The target is the bacterial small ribosomal subunit protein bS16, and the binder is an antibody Fv. The structures are computed, and every effect on binding is a judgment drawn from how a predictive model rates the interface, with nothing measured.

Target sequence: MSVKIRLARRGKKNAPFYHIVVSDERQPRDSSFVELVGTYDVSSKEKRVVADKERIAYWLSKGAKPTETVSKLIKNI

Starting design: VH: QVQLQQSDAELVKPGASVKISCKASGYDFTMGLMHWVKQKPEQGLEWIGYIDPYVGEAKYNEKFKGKATLTADKSSSTAYMQLNSLTSEDSAVYFCKMQSRQYWGQGTTLTVSS VL: DIVMTQSQKFMSTSLGNRVSVTCKASQNVNYALAWFQQKPGQSPKTLIYSADSRHSGVPDRFTGSGSGTDFTLTINNVQSEDLAEYFCQQSRSAPYTFGGGTKLEIK

Co-folded model of the target and the binder:
Amino acid sequence: MSVKIRLARRGKKNAPFYHIVVSDERQPRDSSFVELVGTYDVSSKEKRVVADKERIAYWLSKGAKPTETVSKLIKNI
Amino acid sequence: QVQLQQSDAELVKPGASVKISCKASGYDFTMGLMHWVKQKPEQGLEWIGYIDPYVGEAKYNEKFKGKATLTADKSSSTAYMQLNSLTSEDSAVYFCKMQSRQYWGQGTTLTVSS
Amino acid sequence: DIVMTQSQKFMSTSLGNRVSVTCKASQNVNYALAWFQQKPGQSPKTLIYSADSRHSGVPDRFTGSGSGTDFTLTINNVQSEDLAEYFCQQSRSAPYTFGGGTKLEIK
């Protein structure tokens, strides 16, 4: 059973804001995620990436695959 | 500490509307979704929908579309559920539930009585 | 809609025993499964989320297991305060449906 860690867009076009979510690799349309593990607010300088390191580590240990973008975002935290 | 405080019990007449509030404290209100759940005795729990408090967008269980309207006020860290055109079938306890921290509000009892 | 079935509505046990509450999904919900405890007159309390992860402050005698369609909440060393109703809920696909509940009695 395959899960990934991906960005889910929540903000508007000119104010992008994302949830970092654990989700099923095969997506239902708009509500398919297992767990919220962080946020990415492109416009924020102080809290651009907020991540739950413990939960991300847990999911990585379960074989979850982060997307390329998520991998870059969580590398420095 | 994380706390979800809901508004007081309501006694209302059929046909009226009510607005139930859920105030979050001890947590960044914009970090997740706020869900609403209905519980009637002997009928279990039903998911009503959620509000995304960052963008103000809601998703509804089809069963509750037109019945419930979900909103949020970021400045007061408060989510709201308005229930319209009340009937006795709307009498229940209503809970808010925070998605990311998995905490429940204490519940708001709604009684619709003629 | 994904139907969540808790086949045992009532279970009875003694202090110190081990009990298992089951929950079956009509479709694959992956790990998107939570367990809640509700005592009379109280709001639900989250025990387990993401199928097997204990919520903060939940004793380690509560364990969740399973994935996909078959899930189990195991309560080891049952205590008197475990007298409650237990519900599962899936969050894979809206509407996010609950199981019908299992009432645990302690004799």

Numbering runs sequentially along each chain. At the start, heavy-chain Asp52 forms a salt bridge with target Arg10, while heavy-chain Met31, Tyr54 and Gln99 rest on target Thr39, Phe17 and Phe33, respectively. Light-chain Asn30 and Arg92 meet target Asp24, and the light chain's second binding loop lies against the target helix bearing Arg55, Tyr58, Trp59 and Lys62. Each round is compared with the reference, the best design so far.

What does heavy-chain D52Y do?

It is predicted to destabilize the complex severely. The salt bridge to target Arg10 is given up for a bulky neutral ring, and no reliable pose emerges to show where that ring would sit.

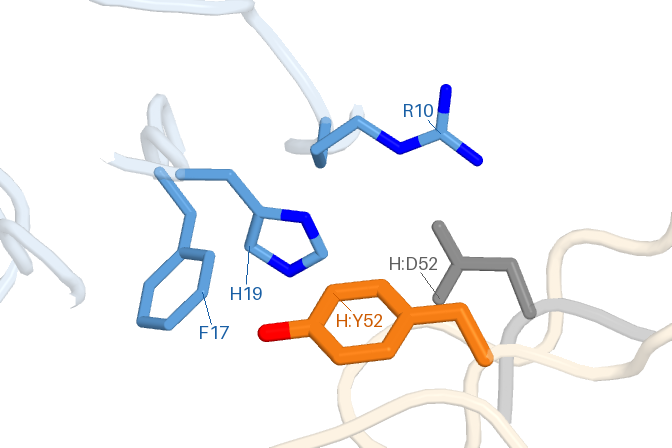
Heavy-chain D52Y near target Arg10, Phe17 and His19, with the old side chain gray, the new one orange and target residues blue. Throughout, dashed lines are the polar contacts of just the one model drawn; only those that persist from model to model count as bonds in the text.

How does heavy-chain Y54I + light-chain Y49S fare?

The predicted effect is negative. Isoleucine still lies against target Phe17, but the small serine only grazes target Arg55, where tyrosine had packed. Heavy-chain Arg101 gains salt bridges to target Asp52 and Glu54, apparently too little to compensate. Either lost ring could be responsible.

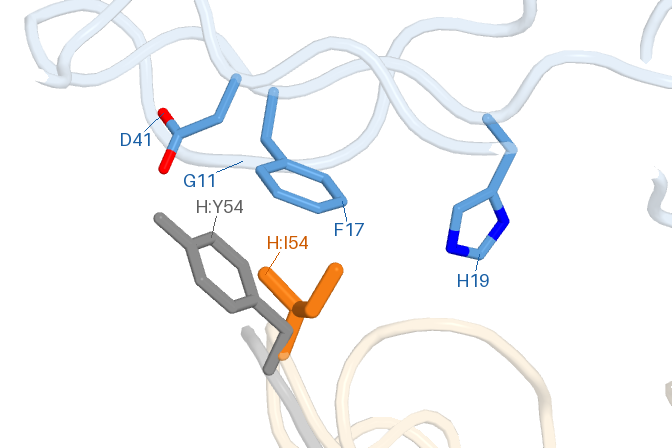
Heavy-chain Y54I with target Gly11, Phe17, His19 and Asp41.

What happens with light-chain S53Y?

Binding is predicted to diminish sharply. Serine hydrogen-bonds to target Arg55, whereas the tyrosine variant cannot be placed with confidence. There may be too little room for a ring beside this helix.

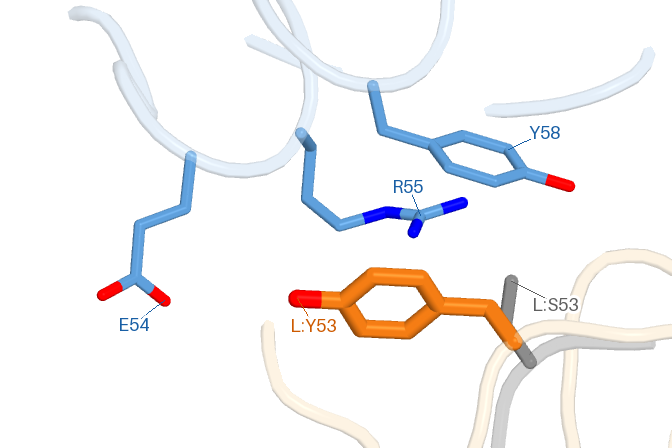
Light-chain S53Y beside target Glu54, Arg55 and Tyr58.

And light-chain N30R + Y96F?

The pair is predicted to destabilize the complex greatly. In the reference, light-chain Asn30 touches target Met1 and hydrogen-bonds to target Asp24, while light-chain Tyr96 bonds to the backbone of target Ser31. Arginine adds length and charge, and phenylalanine lacks the hydroxyl, but the pose is too uncertain to single out either.

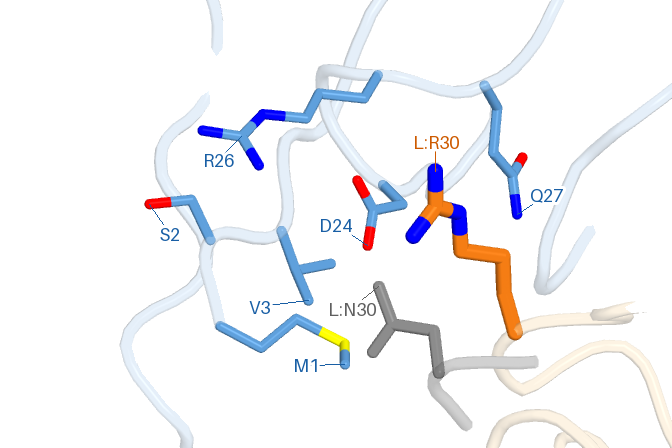
Light-chain N30R among target Met1, Ser2, Val3, Asp24, Arg26 and Gln27.

What comes of heavy-chain M31T?

Predicted binding is essentially unchanged. Methionine packs against target Thr39, while the shorter threonine merely brushes it and target His19 and Leu36. Methionine's contact thus seems to contribute little.

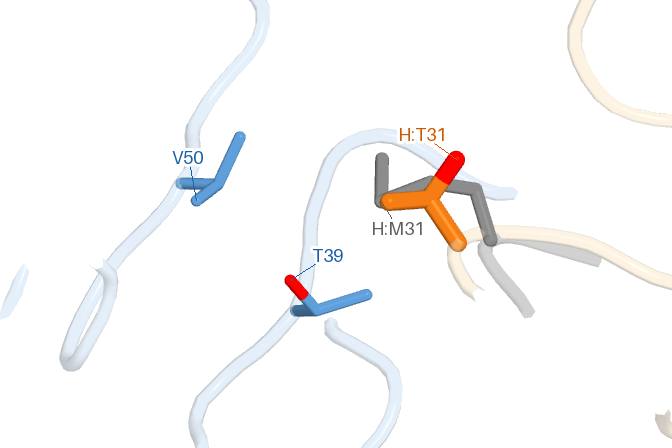
Heavy-chain M31T near target Thr39 and Val50.

What about heavy-chain M31R?

This replacement is predicted to boost binding, and it enters the reference. Arginine keeps the packing on target Thr39 and adds hydrogen bonds to that residue and to the backbone of target Lys47. Its long reach and polar tip probably supply what methionine and threonine cannot. Heavy-chain Arg101 also pairs with target Asp52.

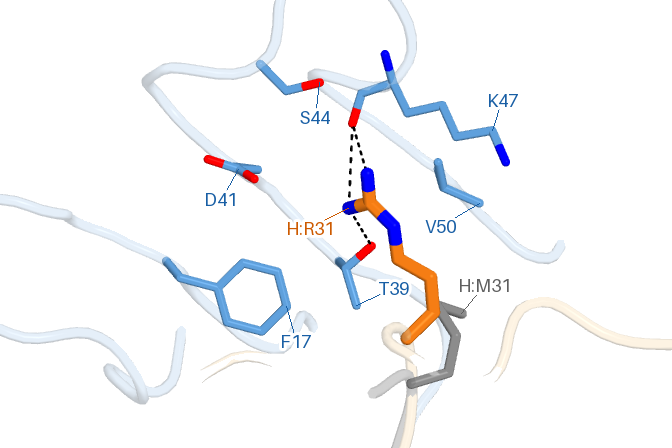
Heavy-chain M31R with target Phe17, Thr39, Asp41, Ser44, Lys47 and Val50.

How does heavy-chain D52Y behave alongside heavy-chain Arg31?

The predicted effect is strongly negative. Tyrosine now has a modelled position against target Arg10, Phe17 and His19, but this packing does not appear to repay the lost salt bridge to Arg10. Heavy-chain Arg101 also loses target Asp52, and light-chain Asn28 leaves target Met1.

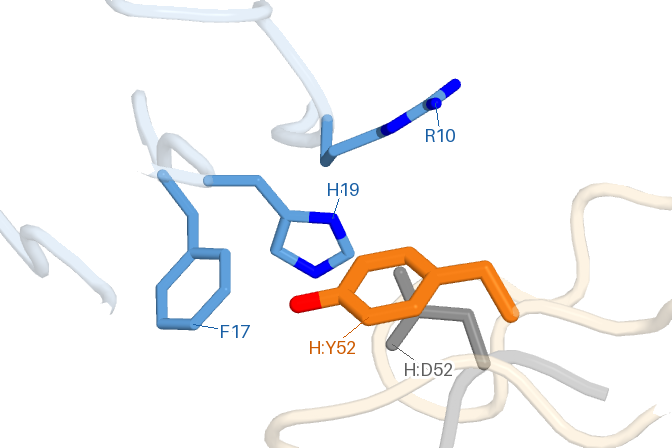
Heavy-chain D52Y with target Arg10, Phe17 and His19.

What follows from light-chain R92M?

It is predicted to stabilize the complex and is carried forward. Arginine forms a salt bridge with target Asp24, touches target Gln27 and hydrogen-bonds to target Ser32, whereas methionine simply packs on Asp24. Light-chain Asn30 gains a bond to the backbone of target Ser2, while heavy-chain Arg101 loses target Asp52. A neutral, flexible side chain may let its neighbors settle better, though the contacts do not fully explain the gain.

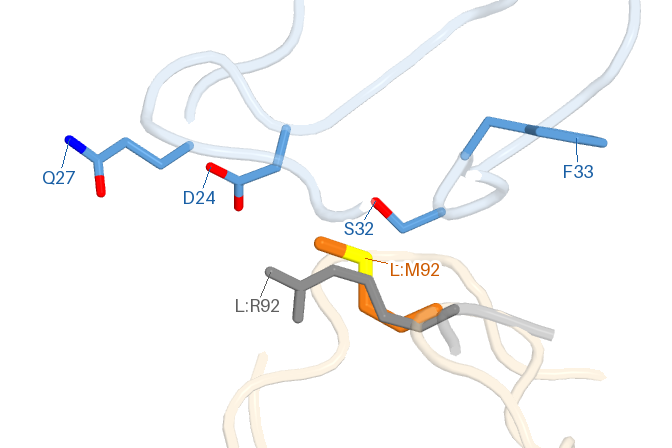
Light-chain R92M near target Asp24, Gln27, Ser32 and Phe33.

With light-chain Met92 in place, what does heavy-chain D52Y do?

It is predicted to diminish binding, though less drastically than before. The exchange is the same: a salt bridge to target Arg10 gives way to packing on target Arg10, Phe17 and His19.

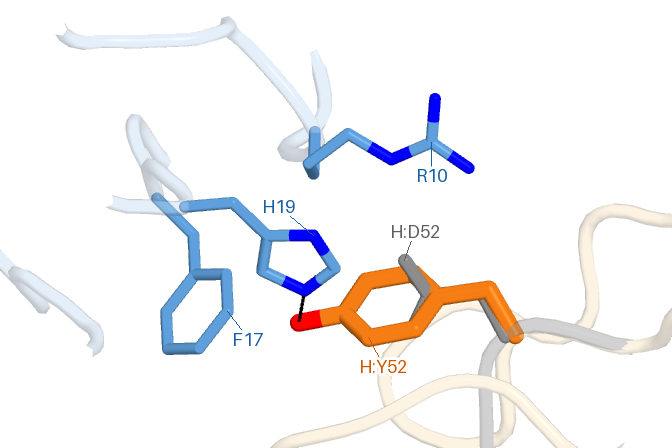
Heavy-chain D52Y beside target Arg10, Phe17 and His19.

How does heavy-chain D52N compare?

The predicted effect is heavily negative, with no dependable pose. Asparagine is about the size of aspartate but cannot form its salt bridge with target Arg10. This suggests that the charge matters in this setting, and that bulk alone does not account for tyrosine's results.

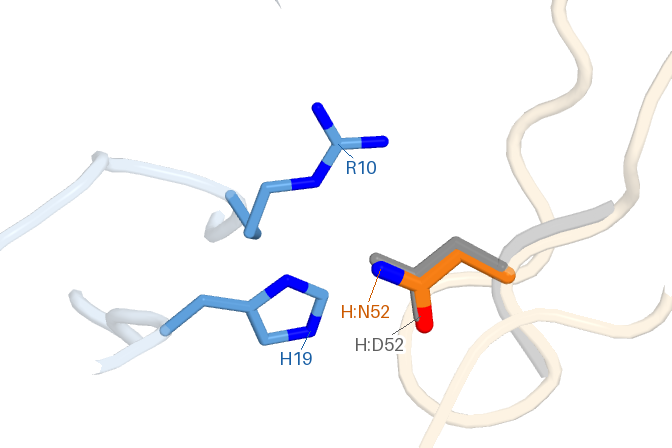
Heavy-chain D52N, laid onto the earlier design's pose, with target Arg10 and His19.

Where does heavy-chain Y54R lead?

The predicted effect is neutral, so tyrosine stays. Both side chains pack on target Phe17, and arginine turns the hydrogen bond with target Asp41 into a salt bridge. Each offers a flat surface and a polar end, which may make them interchangeable here.

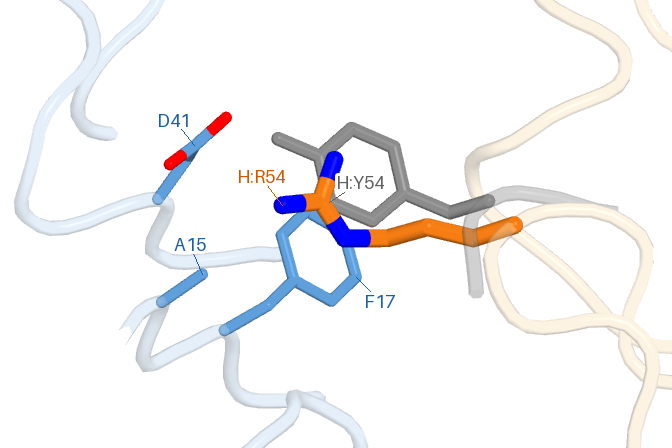
Heavy-chain Y54R with target Ala15, Phe17 and Asp41.

What is the result of heavy-chain S100P?

The predicted effect is positive, and proline joins the reference. Like serine, it rests on target Leu36. Its nonpolar ring may suit leucine better and stiffen the heavy chain's third binding loop, where neighboring Arg101 regains its salt bridge to target Asp52. Heavy-chain Arg31 also comes to pack on target Lys47.

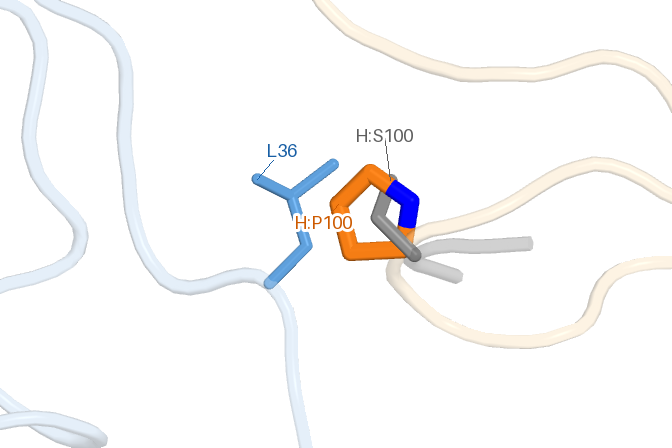
Heavy-chain S100P next to target Leu36.

What does light-chain N30V bring?

Predicted binding holds level, and asparagine is kept. Valine preserves the packing on target Met1, Asp24 and Val34 but loses the hydrogen bonds to Asp24 and the target Ser2 backbone. Among other shifts, light-chain Met92 moves from target Asp24 to Ser32. A compact fit may count for more here than the hydrogen bonds.

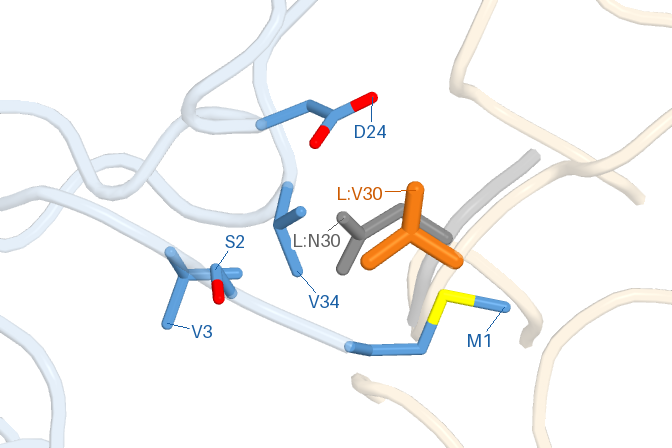
Light-chain N30V among target Met1, Ser2, Val3, Asp24 and Val34.

And heavy-chain R101K?

It is predicted to leave the complex about as stable, so arginine remains. Both residues form a salt bridge with target Asp52, suggesting that either positive side chain serves.

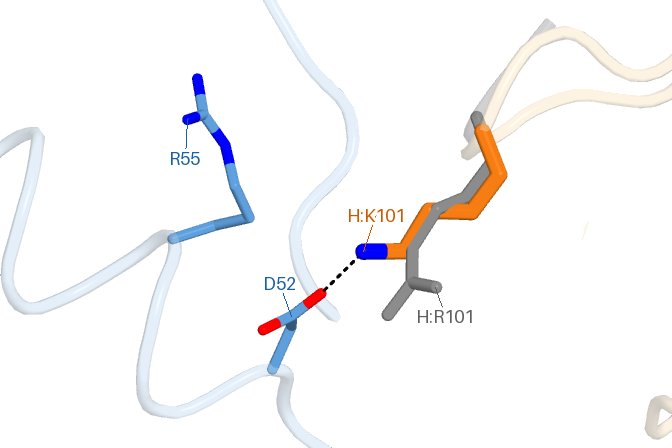
Heavy-chain R101K near target Asp52 and Arg55.

What happens with heavy-chain Y50H + D52Y?

Together they are predicted to boost binding, and both pass into the reference. Heavy-chain Tyr50 only skims target Arg10, and its successor, histidine, makes no lasting target contact. Heavy-chain Tyr52 replaces the salt bridge with a hydrogen bond to Arg10 and packs on both Arg10 and target His19.

Nearby, heavy-chain Arg31 gains a salt bridge to target Asp41 and a backbone hydrogen bond to His19. Heavy-chain Leu33 shifts from His19 to target Phe33, and heavy-chain Asp28 loses its salt bridge to target Lys47. The smaller histidine may give tyrosine room to settle. However, Y50H is never tested alone, and the earlier D52Y rounds lack heavy-chain Pro100, so the credit cannot be divided.

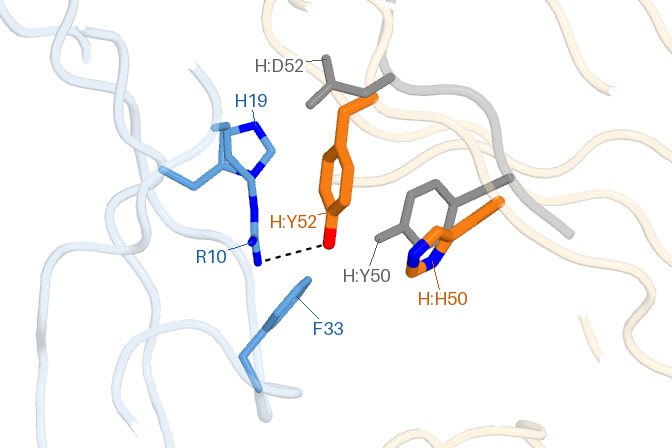
Heavy-chain Y50H + D52Y with target Arg10, His19 and Phe33.

How does light-chain N28E turn out?

Predicted binding is about the same, and the reference stands. Asparagine packs on target Met1, while glutamate makes only glancing contact with Met1 and target Arg26, forming no salt bridge. This position seems peripheral.

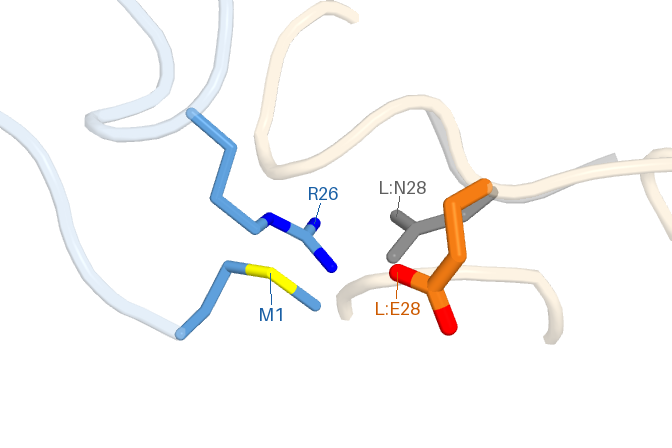
Light-chain N28E near target Met1 and Arg26.

The best design overall combines heavy-chain M31R + Y50H + D52Y + S100P with light-chain R92M. It is predicted to bind far better than the start, with a confidently modelled interface.

Final design: VH: QVQLQQSDAELVKPGASVKISCKASGYDFTRGLMHWVKQKPEQGLEWIGHIYPYVGEAKYNEKFKGKATLTADKSSSTAYMQLNSLTSEDSAVYFCKMQPRQYWGQGTTLTVSS VL: DIVMTQSQKFMSTSLGNRVSVTCKASQNVNYALAWFQQKPGQSPKTLIYSADSRHSGVPDRFTGSGSGTDFTLTINNVQSEDLAEYFCQQSMSAPYTFGGGTKLEIK

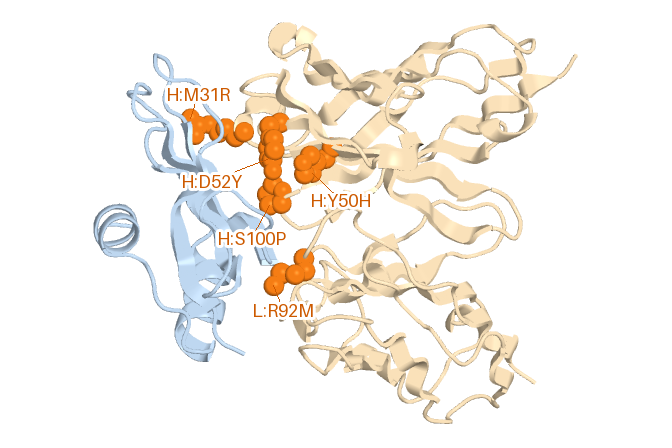
The whole final complex, with the target pale blue, the binder pale orange and side chains that differ from the start as orange spheres.

So what does this target want from a binder?

On the heavy chain, the predictions favor a long hydrogen-bond donor at 31, reaching target Thr39, Asp41 and Lys47, and proline at 100 against target Leu36. They accept tyrosine or arginine at 54, over target Phe17 and Asp41, and arginine or lysine at 101, facing target Asp52. Target Arg10 is best met by heavy-chain Tyr52 accompanied by His50, and otherwise by Asp52.

On the light chain, they favor methionine over arginine at 92 and a compact residue at 30, both near target Asp24. Serine suits position 53 beside target Arg55, and the best design retains light-chain Tyr31, Tyr49, Ser50 and Asp52 along the same helix.

They disfavor removing the charge at heavy-chain 52 as a lone replacement, placing tyrosine at light-chain 53, and the pairs heavy-chain Y54I + light-chain Y49S and light-chain N30R + Y96F. An extra salt bridge does not by itself ensure better predicted binding, and a replacement that fares poorly alone can be favored once its neighbors change.